Side-chain preferences of a minibinder against a halobacterial helix-turn-helix protein

The target, a helix-turn-helix domain-containing protein from Halobacteria (possibly just one domain of it): MVEIYEQEEASIDETDIQFAIDQGRGVKTEFYPTIPEDPKKLAITACALANNGGGQILLGVDRSGNKIGVDDSAIEEKAKEVLNQNLKRRLDRKYVSSTVEIGDSNIVLLMIDRYKKYPLTADGRFYIRHQDEDHLLNPHEVWELMNTSIGAMDSGEE

The starting design, a 63-residue minibinder: DDIEEYLRELAADFDNGDIFEALFNGFKSGDDSAYAKLDDETDDDDIKYFISLLKIFKPLLNQ

Modelled complex:
Amino acid sequence: MVEIYEQEEASIDETDIQFAIDQGRGVKTEFYPTIPEDPKKLAITACALANNGGGQILLGVDRSGNKIGVDDSAIEEKAKEVLNQNLKRRLDRKYVSSTVEIGDSNIVLLMIDRYKKYPLTADGRFYIRHQDEDHLLNPHEVWELMNTSIGAMDSGEE
Amino acid sequence: DDIEEYLRELAADFDNGDIFEALFNGFKSGDDSAYAKLDDETDDDDIKYFISLLKIFKPLLNQ
Repeated sequence: MVEIYEQEEASIDETDIQFAIDQGRGVKTEFYPTIPEDPKKLAITACALANNGGGQILLGVDRSGNKIGVDDSAIEEKAKEVLNQNLKRRLDRKYVSSTVEIGDSNIVLLMIDRYKKYPLTADGRFYIRHQDEDHLLNPHEVWELMNTSIGAMDSGEE
Repeated sequence: DDIEEYLRELAADFDNGDIFEALFNGFKSGDDSAYAKLDDETDDDDIKYFISLLKIFKPLLNQ
């Protein structure tokens, strides 16, 4: 059954992009001028955001928040390919992408949901967003994340 | 069982599926010597990291 309509009203516009820019880089938001030269960095950021409750990534915005723009559908599709290939676990990840035209520029927004049941990895490692950085977890921090996330593991730790 | 399935799928993401199965079977049997030997002999950072994860998660599966 087509779930009825889904979210055709969930269009993202210039106001939404500017609001994200005004909030700045931080726990919920990262900016990239375009897809990084090492595309795994994009997946690392998405992983870090998902492991800390979700967030968003803007492509076409520099570190200072200036809108410099990207090609529209080519960059959005490439970003999706990067995430689909590098952001693990497929069953636990969820994100939505949009391309927004602002003036004569295009900005891609990636909205990254919190992981569903189990934390995600990128490039074989766990990351969690801490302030404006993607913090690489050591194994003890991974254990802490897993305990908090699944809490009521079948061991009765809830 | 949920955590077991999660670890299996995590191992597949490291492209070390055959190594994962051997390590995971040792992990389930409680035989720590398999981890120690491979950990000492490997220079593959992904294998070392995965072994570290198995060691950390072992108490969660053996509760």

The site combines a target loop running from Lys117 to Phe126 with a helical face bearing Pro139, Val142, Trp143 and Met146. Binder helix 1 meets the loop, with its Tyr6 against target Tyr118, Phe126 and Met146, while helix 4 covers the helical face using Tyr49, Leu53, Ile56, Phe57 and Leu60. Binder Asp2, Glu9 and Asp46 form salt bridges with target Lys117, Arg89 and Arg125, respectively.

All structures and binding outcomes here are computed predictions, not measurements. Each mutant is built on the best design so far, the incumbent, and substitutions always refer to the binder.

1. In silico, I3F/D13E should raise affinity for the target. In helix 1, Phe3 rests on target Tyr118 as isoleucine did. Glu13 keeps the aspartate's contact with target Lys88 and adds hydrogen bonds to Thr121 and the Gly124 backbone. Its longer reach plausibly helps, though neither substitution is tested alone. Both carry forward.

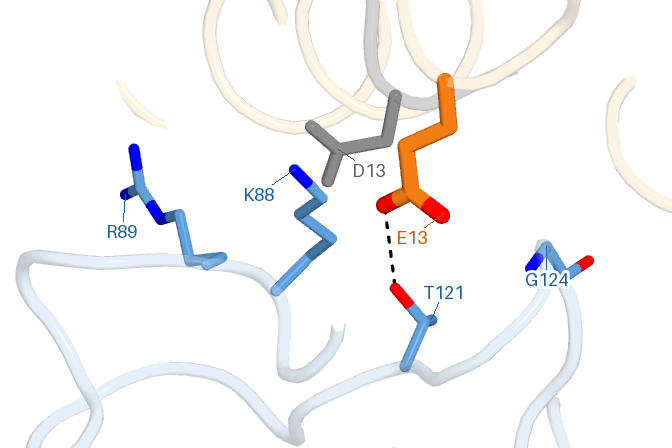
D13E near target Lys88, Thr121 and Gly124, with the old side chain gray, the new one orange and target residues blue. These views use one predicted model apiece and draw its polar contacts as dashes; a bond that most other predictions lack is treated as absent in the text.

2. D2R/F3Y/D45G/I56L: predicted binding deteriorates versus the incumbent. The binder shifts, and Arg2 pairs with target Asp154 in place of the salt bridge to Lys117. Tyr3 leaves target Tyr118, while in helix 4 Leu56 keeps target Pro139 but loses Trp143. Gly45 makes a backbone hydrogen bond to target Arg125, but the new contacts apparently do not make up for the losses.

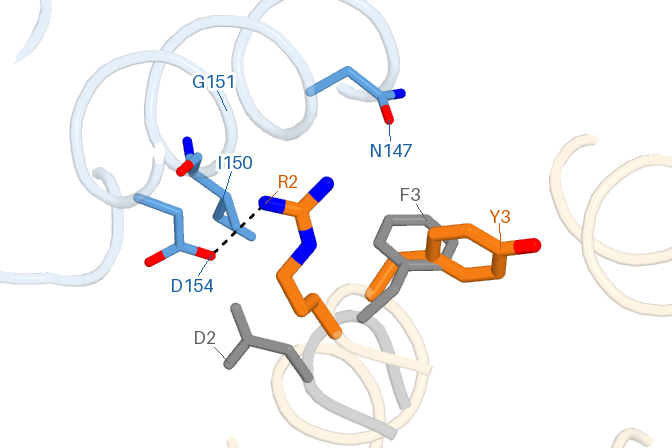
D2R and F3Y near target Asn147, Ile150 and Asp154, with the old binder laid onto the new pose.

3. Next to the incumbent, the Y6W/D45Y/Y49Q mutant is predicted to bind about equally well. Trp6 still covers target Tyr118, Phe126 and Met146, but gives up Arg89 and the hydrogen bond to the Pro119 backbone. Tyr45 lies against target Arg125 and Leu136, and Gln49 trades target Arg125 for Phe126, Pro139 and a hydrogen bond to the Gly124 backbone. Gains and losses may cancel, and the incumbent stays.

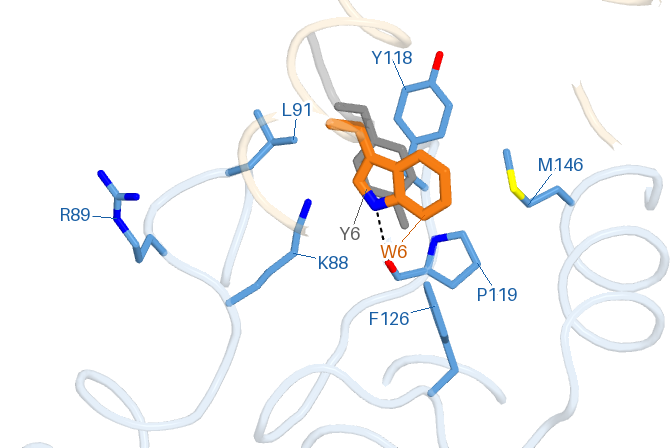
Y6W among target Arg89, Tyr118, Pro119, Phe126 and Met146.

4. Status of Y6I/F14E/Y49Q: predicted affinity is greatly diminished. No reliable pose emerges, so only the old contacts offer clues. Gln49 also appeared in the neutral mutant above, which casts more suspicion on the other two lost rings: Tyr6, which spanned target Tyr118, Phe126 and Met146, and the loop residue Phe14, which lay on target Gly124.

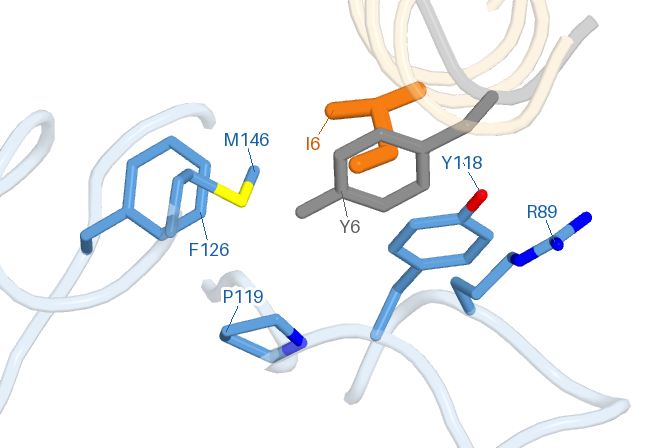
Y6I laid onto the earlier design's pose, beside target Tyr118, Pro119, Phe126 and Met146.

5. With L10V/F14Y, the complex is expected to form more readily. The smaller Val10 in helix 1 touches target Thr121, where leucine touched Phe126. Tyr14 preserves the ring's contact with target Gly124 and adds a hydrogen bond to its backbone, and binder Glu13 gains one to the backbone of target Asp123. Pairing with this loop's backbone probably helps. The mutant becomes the incumbent.

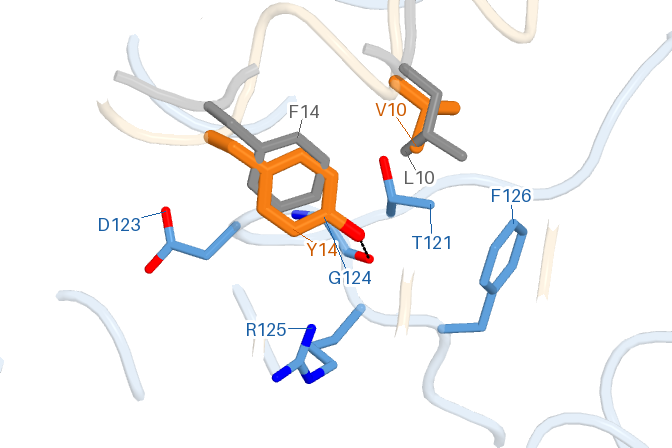
F14Y and L10V beside target Thr121, Asp123, Gly124 and Phe126.

6. Compared with the incumbent, the binder carrying A12K/A34E/Y49F/S52E shows a gain in predicted affinity. Without its hydroxyl, residue 49 loses a hydrogen bond to the backbone of target Leu137, but the ring now reaches Phe126 and Val142 as well as Arg125 and Pro139. Glu52 touches target Pro139 as serine did, and positions 12 and 34 make no lasting contact. Better nonpolar packing by Phe49 is the likeliest explanation, and all four substitutions are kept.

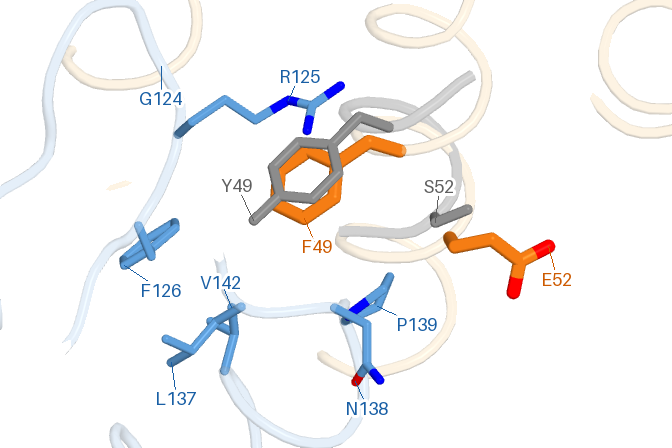
Y49F and S52E with target Arg125, Phe126, Leu137, Pro139 and Val142.

7. In silico, Y6H/Y14F/I56T should lower affinity sharply. The complex cannot be modelled with confidence, so any explanation is tentative. His6 offers a smaller, more polar ring to target Tyr118, Phe126 and Met146. Phe14 lacks a hydroxyl for the target Gly124 backbone, and Thr56 brings polarity where isoleucine covered target Pro139 and Trp143.

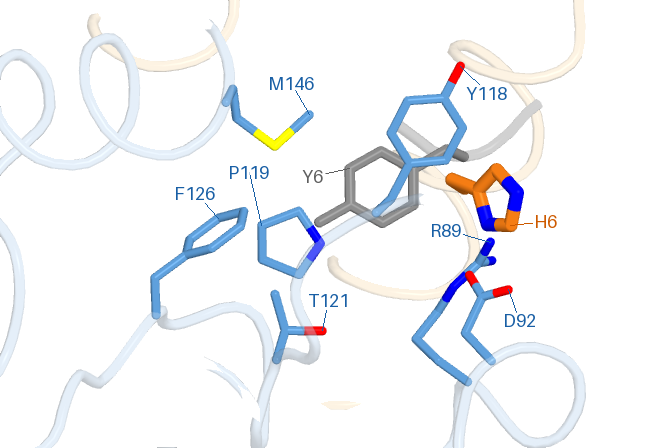
Y6H superimposed on the earlier design's pose, near target Tyr118, Pro119, Phe126 and Met146.

8. F57L: predicted binding improves over the incumbent. As a lone substitution, this helix 4 change can take the credit. Leucine keeps target Trp143 and Met146 but drops Val142, and binder Tyr6 loses target Phe126. Those losses do not explain a gain, though a smaller side chain may fit more comfortably against the target helix. Leu57 is kept.

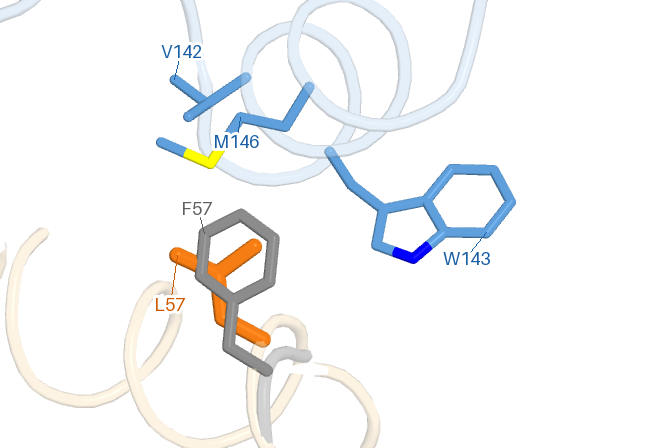
F57L against target Val142, Trp143 and Met146.

9. Next to the incumbent, the Y35K mutant is expected to bind about as well. Neither tyrosine nor lysine at this helix 3 position steadily touches the target, which fits the indifference. Binder Glu13 picks up some packing against target Thr121, but the substitution is not adopted.

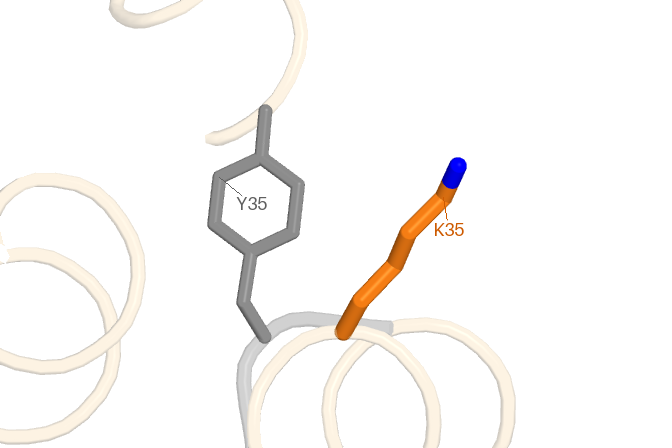
Y35K, with no target residue close enough to draw.

10. Status of E9W/Y14T/I56Y: computed affinity falls far below the incumbent's. There is no trustworthy pose to inspect. Trp9 cannot reproduce the salt bridge to target Arg89, Thr14 lacks the ring that lay on target Gly124, and Tyr56 may be too bulky for isoleucine's place against target Pro139, His140 and Trp143. Any of these could be responsible.

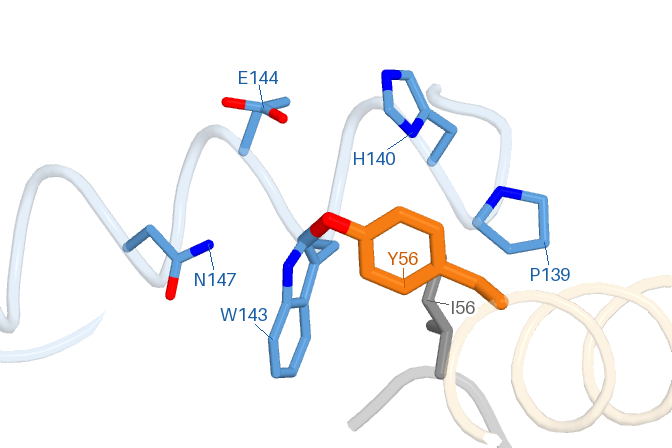
I56Y near target Pro139, His140 and Trp143.

11. With L7I/T42N, the complex is predicted to form far less readily. Neither position 7 in helix 1 nor position 42 in a loop has a steady target contact before or after, yet the pose moves and binder Val10 loses target Gly124. The cause may be indirect, perhaps a beta-branched isoleucine disturbing how the binder's own helices pack.

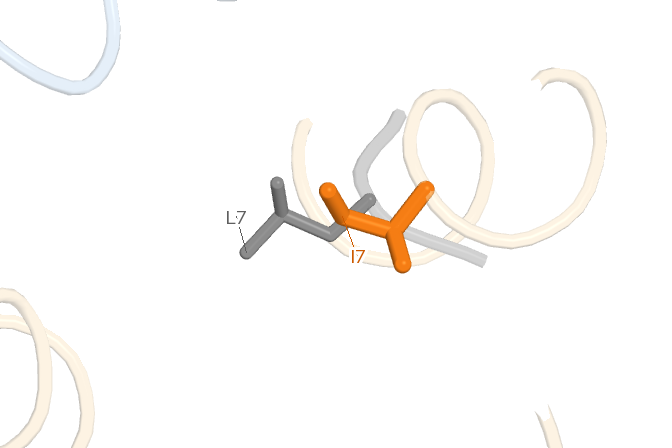
L7I with the old binder laid onto the new pose and no target residue in drawing range.

12. Compared with the incumbent, the binder carrying E9D/E13T shows a loss of predicted affinity. Asp9 preserves the salt bridge to target Arg89. Thr13, however, only grazes the target loop, giving up glutamate's hydrogen bonds to Thr121 and the backbones of Asp123 and Gly124. Together with the first mutant, this suggests that position 13 needs glutamate's reach.

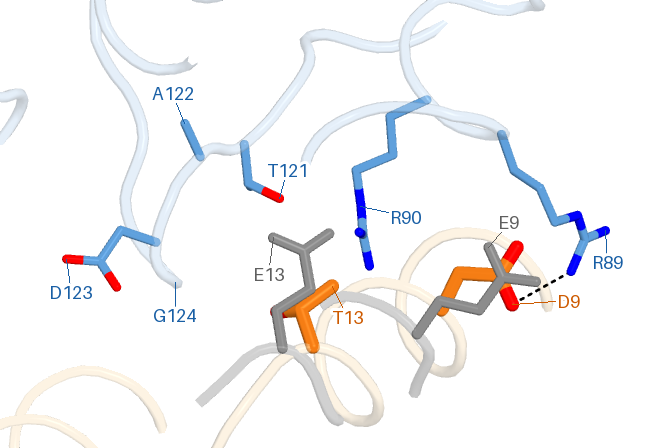
E13T and E9D with target Arg89, Thr121, Asp123 and Gly124.

13. In silico, F49W/L60E should lower affinity substantially. Trp49 keeps most of phenylalanine's target partners, losing Asn138, and residue 60 in helix 4 only brushes the target in either form. The contacts hardly explain so large a drop. The indole may crowd its site, or a charge may be unwelcome near target Trp143.

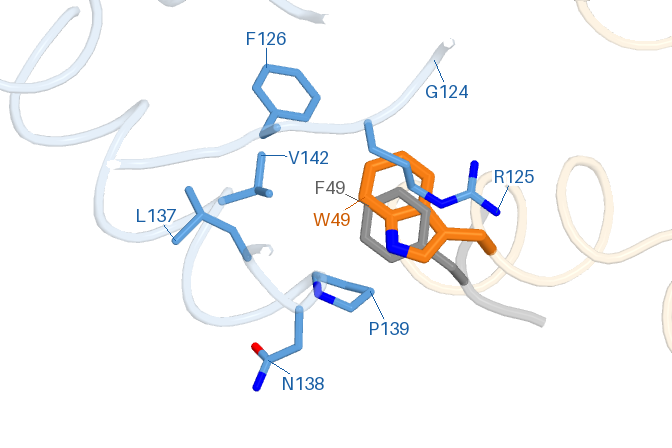
F49W among target Arg125, Phe126, Asn138, Pro139 and Val142.

14. D2M/F49Y: modelled binding deteriorates versus the incumbent. Met2 touches target Lys117 but cannot form the salt bridge. Tyr49 regains its hydrogen bond to the target Leu137 backbone while losing Phe126, Asn138 and Val142. This mirrors mutant 6 and suggests that packing matters more here than that bond, although Met2 may share the blame.

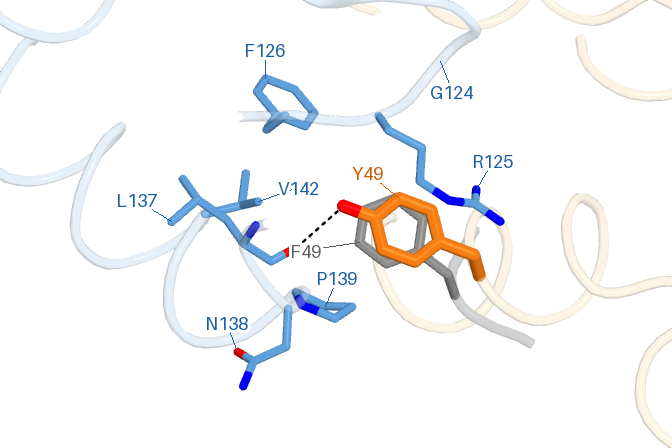
F49Y beside target Phe126, Leu137, Pro139 and Val142.

15. Next to the incumbent, the E9R/E52V mutant is predicted to bind far worse. No dependable pose is found. Arg9 puts a positive charge where glutamate paired with target Arg89, so repulsion is plausible. Val52 replaces the glutamate lying on target Pro139 and, as a poorer helix former, could also unsettle helix 4.

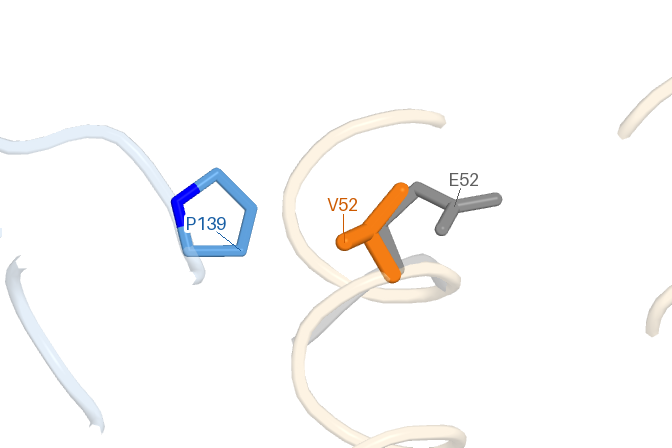
E52V placed on the earlier design's pose, next to target Pro139.

16. Status of E4A/G17A/D40E: predicted affinity is improved over the incumbent. These positions, in helices 1, 2 and 3, have no steady target contact before or after, though binder Glu13 gains packing against target Thr121. Alanine favors helices more than glycine does, and glutamate more than aspartate, so a steadier fold is a reasonable guess. All three carry forward.

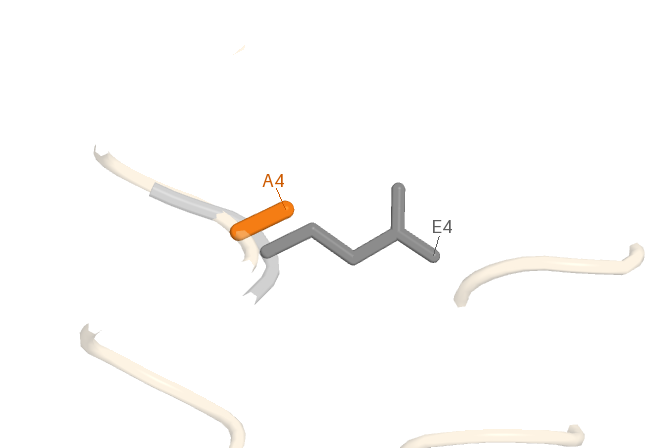
E4A, with no target residue near enough to show.

17. With N16D/D18E/A36D, the complex is expected to form more readily. None of these positions, in a loop and helices 2 and 3, steadily contacts the target in either form. Elsewhere, binder Glu9 loses its salt bridge to target Arg89, and binder Tyr6 and Glu13 lose packing against target Arg90 and Gly124, respectively. The contacts leave the gain unexplained, and the substitutions are kept.

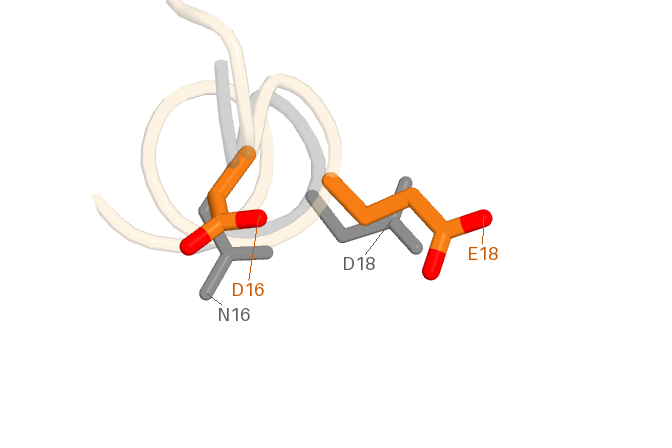
N16D and D18E, with no target residue close enough to appear.

Mutant 17 is the best design overall, with a confidently modelled interface and far better predicted binding than the start: DDFAEYLREVAKEYDDAEIFEALFNGFKSGDDSEYDKLDEETDDDDIKFFIELLKILKPLLNQ

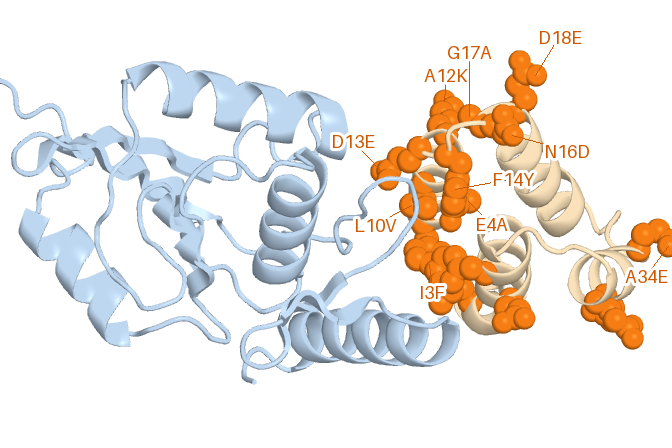
The final complex, with the target pale blue, the binder pale orange and side chains that differ from the start as orange spheres.

Along the target loop, the predictions favor a large aromatic at binder position 6, against target Tyr118 and Met146. Tyrosine serves, and tryptophan appears tolerable. Phe3 and Val10 pack alongside it, while Glu13 and Tyr14 supply hydrogen bonds to the target's Thr121 to Gly124 stretch. Binder Asp2 and Asp46 retain their salt bridges to target Lys117 and Arg125.

On the target's helical face, the predictions favor phenylalanine at binder position 49 and medium-sized aliphatic side chains at 53, 56, 57 and 60, with only Leu57's benefit shown in isolation. They argue against smaller side chains at 6 or 13, losing the ring at 14, positive charge at 2 or 9, tryptophan at 49, and replacing Ile56 or Leu7. Each of those warnings rests on mutants with several substitutions, so treat them as leads to test.